Researcher: The target is an Apea-like HEPN domain-containing protein from Pseudomonadota.

Target sequence: MVTFSNFRTLDPETADLAHELVENAGRQRSSFMSFISLWMGFNGWMESVTGADHDAAMITAIAENRRATDAYERLMHDDDFQRRVLAFSQLWPVLNVRDVRQKLGRDAFWAQERDELFDRCRREGVKMQPLGWTQGDVPTWPQLLRVIYCVRCNLFHGAKSPQHGRDRDLVRRSDRILRLFIERSGCFEWTD

Starting minibinder: MSEEELKKFLKRALKRLEKRLKKSGMSEDEKKIIENLRKAIDSGNSDQESTILIKLFALFTRRD

Predicted structure:
């Protein structure tokens, strides 16, 4: 059960820290360092409002939350936000790097071209986000949030690969879009 | 940001992470990592901010 008032009322130190982490993200010189700080702030908010005890459950609760979905849909009426989300979706789907390594081996990213890698991943049931992604679709809130989470999960598991530039792009775009969501939705200030 | 403000910020981040880990019982490895981070923050300067943030994030995601 999601209770937005929990963030401000039950632990004001947690709320203050989350705001500081988001502010600190803006002072970082790299997208990687910005995203790390930004995610920790956002995760603190999710933990507080969901009461969940692990990240996957927090993501599921927020992905299914009506108010978060409505906020996203309002932002998608803004041309700049929509353009950024659509451009980000051109890089989808995002493979779960740990699962690639488990099912295809450590050398999979070097063994074949990207299209062949993805075909092999689909055949072997490698996890990816979004599920069943069709290029040209308008991203939904659950799809966007789960992709950003997948990018977070991959941060320390990437191998050196021809995909290095794409991985940097995924982090940069995740960072920017998540920041815009937090800032423009005002989700840290929501009450019930 | 002054070095004193940075230390306070990093200490609050570490304290919050410690509180989160205690809810489900900290391992001995996690206790050692937290103590090493506390020492690094106390003795660190602005050059160490990125290293400390990376280690905080790694501990934050350790249980995924």

Modeller: All structures and binding outcomes here are computed, and none has been measured.

Researcher: I need a binder at least as good as the starting design, our parent. Does the R20Q, F57I mutant clear that bar?

Modeller: No, it is predicted to fall far short, with no reliable binding pose. In the parent, binder R20 hydrogen-bonds to target N43 and forms a salt bridge with D55. Binder F57 packs against target I36, W39, M40, R152, L155 and F156. Losing either the charge or the broad ring could be responsible.

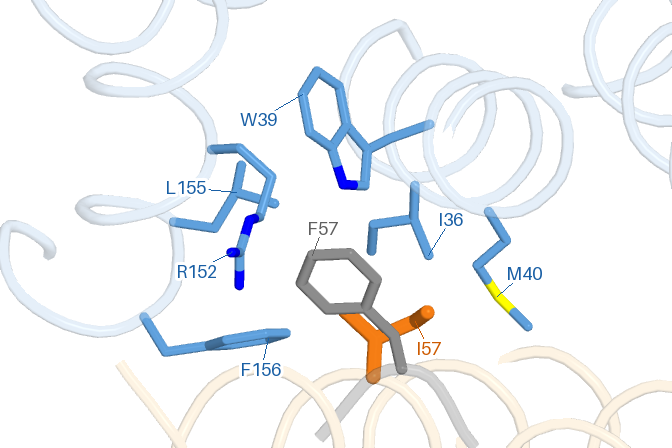
F57I beside target I36, W39, M40 and F156, with the old side chain gray, the new one orange and target residues blue. The close-ups each come from a single predicted structure, whose polar contacts are dashed; some don't hold up in repeat predictions, and the text doesn't count them.

Researcher: Does R12W with A58Y bring about stronger binding?

Modeller: No, predicted binding weakens sharply, and the placement is uncertain. Tryptophan cannot replace binder R12's salt bridge to target E20, and tyrosine may be too bulky where the small binder A58 meets target F156.

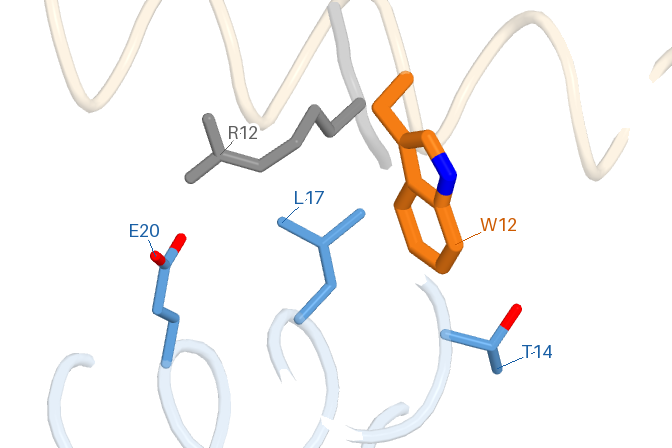
R12W with target T14, L17 and E20.

Researcher: I only have budget for mutants that improve binding. Does R12K with R16M qualify?

Modeller: It doesn't; predicted binding goes down. Binder K12 keeps the salt bridge to target E20. M16 still packs against target T14 and L17 but lacks arginine's bridge to E47, and binder F9 loses contact with L17. Those losses may explain the drop.

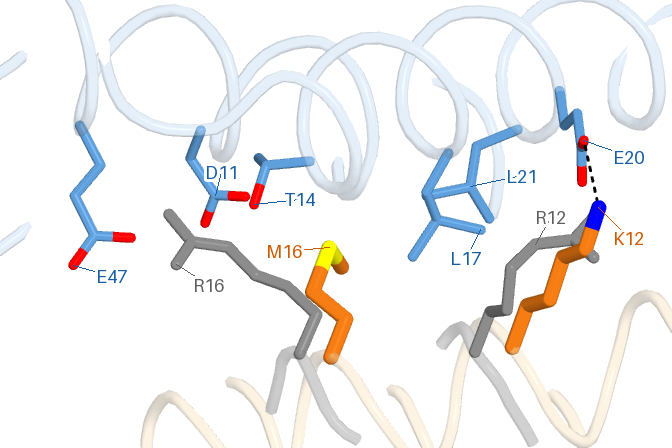
R16M and R12K with target T14, L17, E20 and E47.

Researcher: Is R12L with R20E at least as good as the parent?

Modeller: No, it is predicted to be far worse and has no dependable pose. The binder gives up salt bridges to target E20 and D55, and glutamate would put a negative charge near D55, where repulsion is plausible.

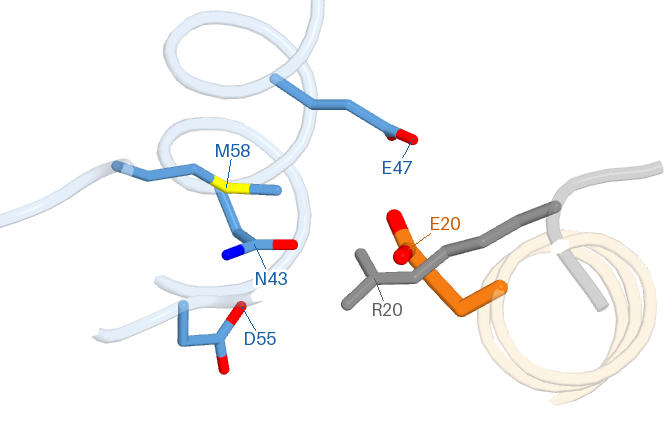
R20E with target N43, E47 and D55.

Researcher: Does K23L with L53N strengthen binding?

Modeller: No, modelled binding is much weaker. Binder K23, in helix 1, bridges to target E47, whereas leucine finds no lasting contact. In helix 3, N53 still touches target M33, but a polar amide probably suits that greasy side chain less than leucine does.

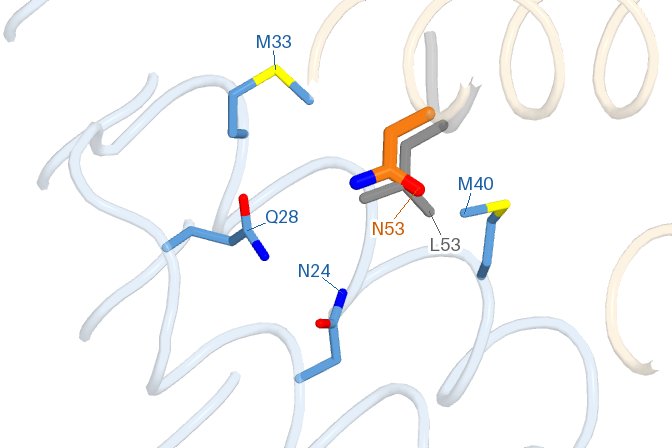
L53N with target N24, Q28, M33 and M40.

Researcher: Does R12K with T61M earn a place in the budget?

Modeller: It does; predicted binding goes up, and this becomes the parent. Binder K12 retains the bridge to target E20. Where T61 packs only against target R152, the longer methionine also reaches C153 and F156. Binder M1 gains packing with target R27, and binder K15 a salt bridge with target E13. Methionine's reach is a plausible cause, though it isn't tested alone.

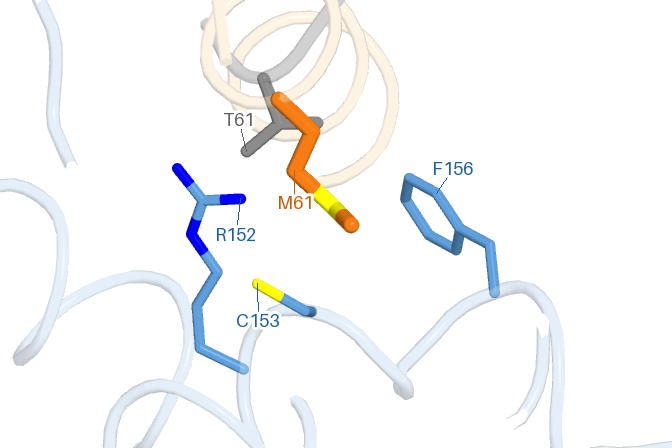
T61M with target R152, C153 and F156.

Researcher: Does the A13K, R20M, A58S mutant hold level with this parent?

Modeller: No, the prediction puts it far below, without a trustworthy pose. Binder A13 only grazes target L17, and lysine adds bulk and charge there. Methionine cannot reproduce R20's polar links to target N43 and D55, while serine brings a hydroxyl toward target F156.

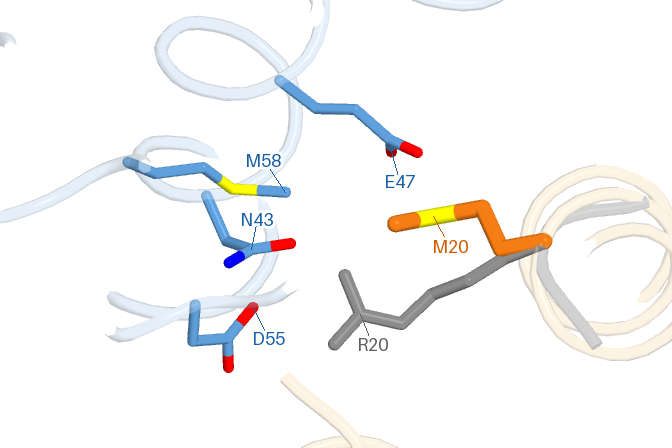
R20M, overlaid on the parent's pose, with target N43, E47 and D55.

Researcher: Do R16A and L53N together give stronger binding?

Modeller: No, computed binding drops steeply, and the pose is unresolved. Alanine is too short for binder R16's packing on target T14 and L17, and cannot bridge to E47. Both mutants carrying L53N fare badly, suggesting that target M33 prefers a nonpolar partner, but each also loses a salt bridge.

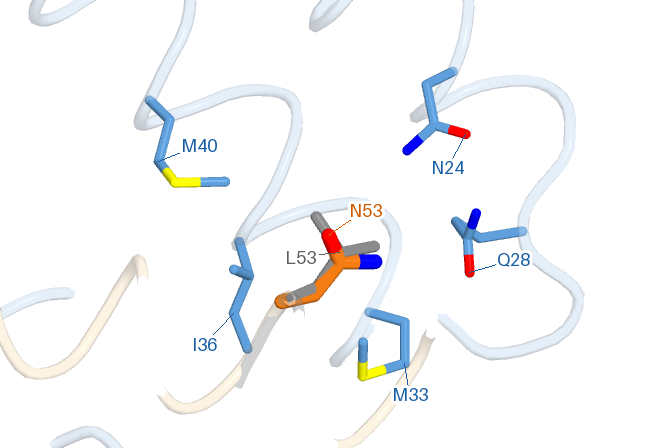
L53N with target M33, I36 and M40.

Researcher: Does K12G with E49N qualify as an improvement?

Modeller: It doesn't; predicted binding goes far down. Binder G12 loses the bridge to target E20 and just brushes L17, and glycine may also loosen the helix. N49 drops E49's hydrogen bond to target Q28. Binder R16 gains a hydrogen bond to target N43 but leaves T14, and binder S50 comes off target M33.

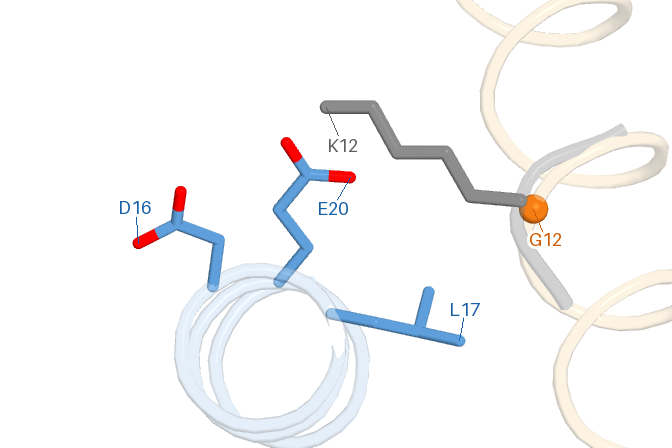
K12G with target D16, L17 and E20.

Researcher: Does F9Q with S50Q clear the parent's bar?

Modeller: No, it is predicted to miss by a wide margin, with no settled pose. Binder F9 lies against target L17, E20, L21 and N24, and glutamine would probably cover the leucines poorly. Enlarging binder S50 might also crowd target M33.

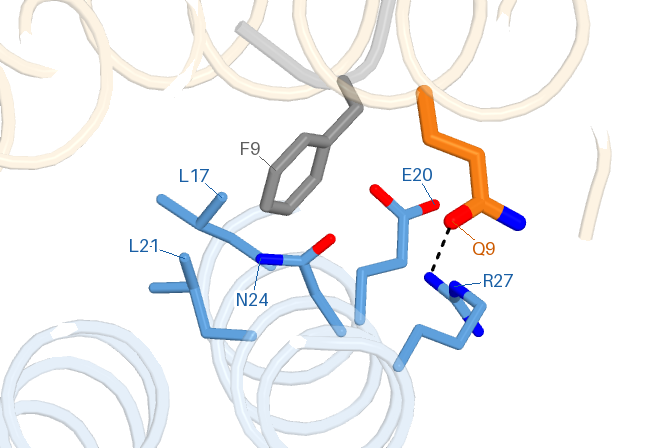
F9Q with target L17, E20, L21 and N24.

Researcher: Does combining F9W, R20K and D64W tighten binding?

Modeller: No, binding is expected to weaken greatly, and the mutant cannot be placed reliably. Binder position 9 stays aromatic but grows. Lysine keeps R20's charge with less reach and fewer hydrogen-bonding options. Binder D64, the last residue, hydrogen-bonds to target Y149 and bridges to R152, despite sitting near the like-charged D55, and tryptophan removes its carboxylate. Any of these could matter.

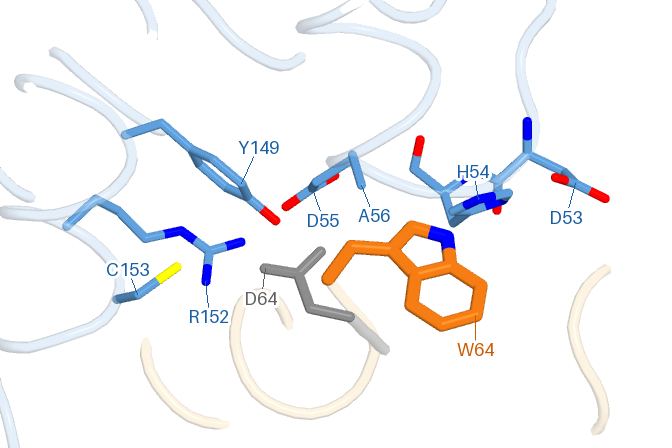
D64W, overlaid on the parent's pose, with target D55, Y149 and R152.

Researcher: Is G44A with R63G worth the budget?

Modeller: It is; predicted binding goes up greatly, making this the new parent. Binder position 44, in a loop, has no stable target contact before or after. Binder R63 only skims target H54, and glycine makes no steady contact. Elsewhere, binder F60 gains target W39 and binder M61 gains L155, while binder I54 loses target F32. These small shifts don't explain so large a gain; an effect on the binder's own shape is possible.

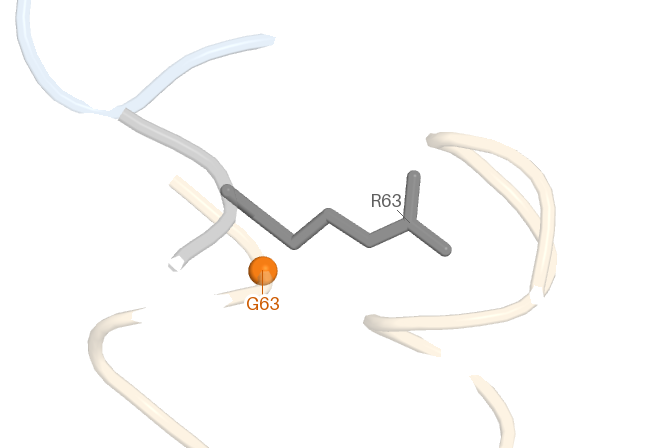
R63G, with no target residue close enough to draw.

Researcher: Does the K19N, F57L, A58L mutant at least match that parent?

Modeller: No, it falls far short in the prediction, and no convincing pose emerges. Asparagine removes the charge behind binder K19's bridge to target D11. Leucine at 57 is hydrophobic but may underfill the ring's site among target I36, M40, L155 and F156, while leucine at 58 may crowd F156.

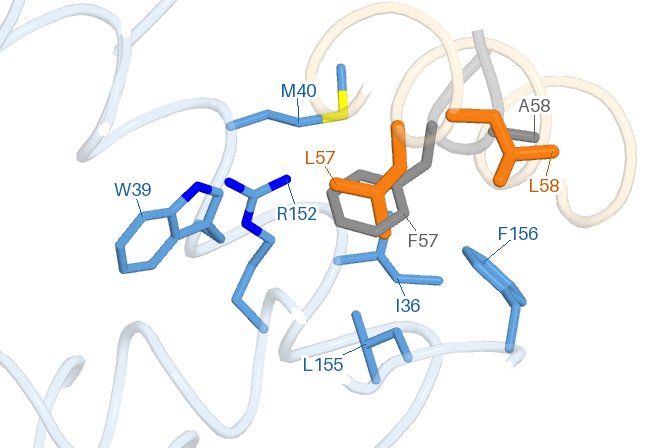
F57L and A58L with target I36, M40, L155 and F156.

Researcher: Do A13N, R20D and E49I bring about stronger binding?

Modeller: No, predicted binding is far weaker, with the pose in doubt. Binder position 13 turns polar near target L17, and isoleucine cannot keep binder E49's hydrogen bond, here to target N24. Aspartate at 20 would face target D55 with a like charge. Every R20 replacement comes in a much poorer mutant, which suggests that arginine matters, though it never changes alone.

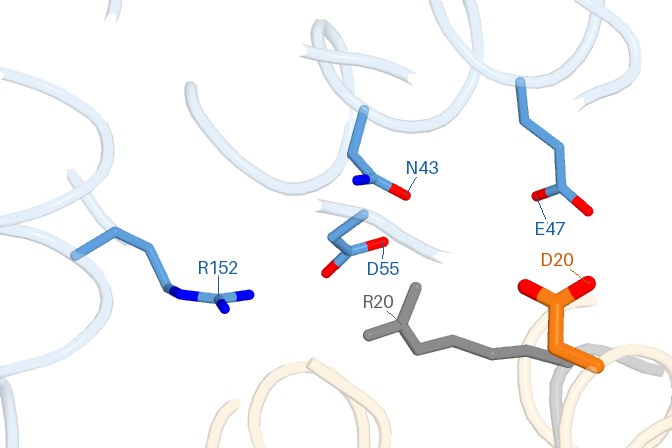
R20D, overlaid on the parent's pose, with target N43, D55 and R152.

Researcher: Does the A13V, R16M, F60H mutant qualify for the budget?

Modeller: It qualifies; predicted binding goes up, and it takes over as parent. Binder V13 reaches target M40. M16 gives up the bridge to target E47 but packs on L21 as well as L17. H60 keeps phenylalanine's packing on target W39, M40 and N43 and adds hydrogen bonds to W39 and R152, as a polar ring can. Binder K12 also gains target L17, and binder I54 regains F32. R16M appears earlier in a poorer mutant, so its value may depend on its neighbours, or the other substitutions may carry the gain.

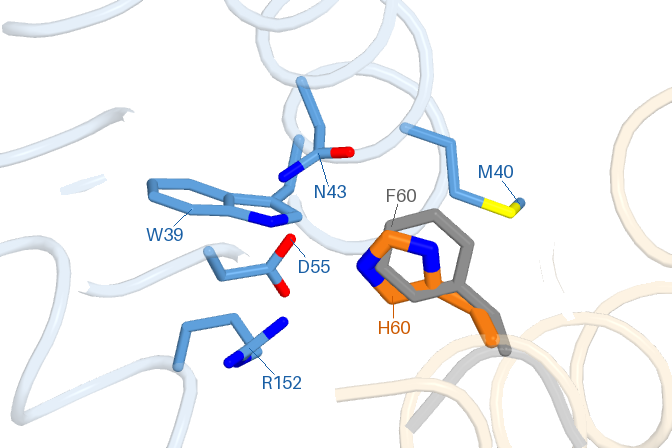
F60H with target W39, M40, N43 and R152.

Researcher: Is F57Q with D64F as good as this parent or better?

Modeller: No, it is predicted to be far worse. Binder Q57 keeps only target I36 and F156, losing W39, M40, R152 and L155. F64 packs on target D53, H54, D55 and M58 but forfeits the polar links to Y149 and R152. Binder H60 also loses target W39, and M16 loses L21. The new packing apparently cannot make up for these losses.

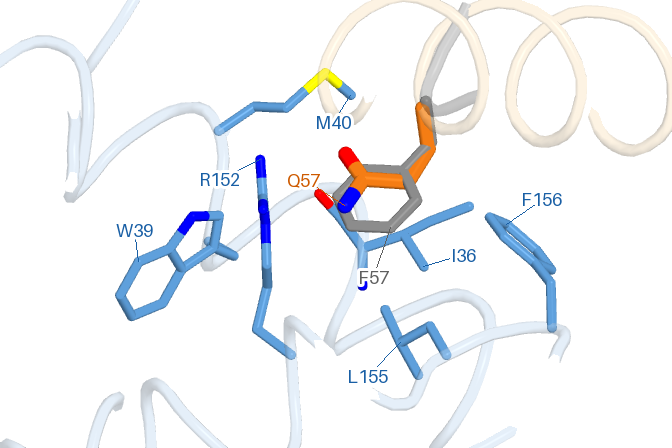
F57Q with target I36, W39, M40, R152, L155 and F156.

Researcher: Which design is best overall?

Modeller: The parent carrying R12K, A13V, R16M, G44A, F60H, T61M and R63G. It is predicted to bind far better than the starting design, with a confidently modelled interface.

Final sequence: MSEEELKKFLKKVLKMLEKRLKKSGMSEDEKKIIENLRKAIDSANSDQESTILIKLFALHMRGD

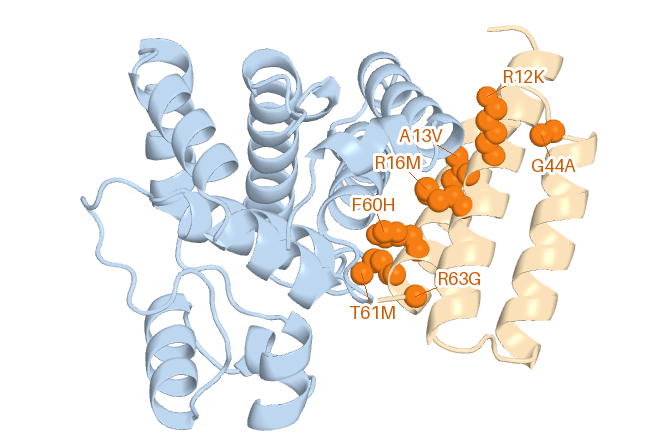
The final complex, with the target pale blue, the binder pale orange and side chains that differ from the start as orange spheres.

Researcher: What does this target want from a binder?

Modeller: The predictions favor a hydrophobic centre on helices 1 and 3, although substitutions always come in groups, so individual roles are inferred. In helix 3, that means phenylalanine at binder position 57 for the site around target I36, W39, M40 and F156, with nonpolar L53 and I54 against target M33. A polar ring at 60 and methionine at 61 suit the area around target R152. In helix 1, binder F9 and M16 cover target L17 and L21, and V13 meets M40.

Around that centre, they favor complementary charges: binder K12, K19, R20 and K23 facing target E20, D11, D55 and E47 respectively, and binder D64 facing target R152. Binder E49 adds hydrogen bonds to target N24 and Q28. A44 and G63 are worth keeping together, though their role is unexplained.

They disfavor replacing binder R20, shrinking F57, putting polar residues at 9 or 53, adding bulk at 58, and swapping the charges at 12, 23 or 64 for neutral residues.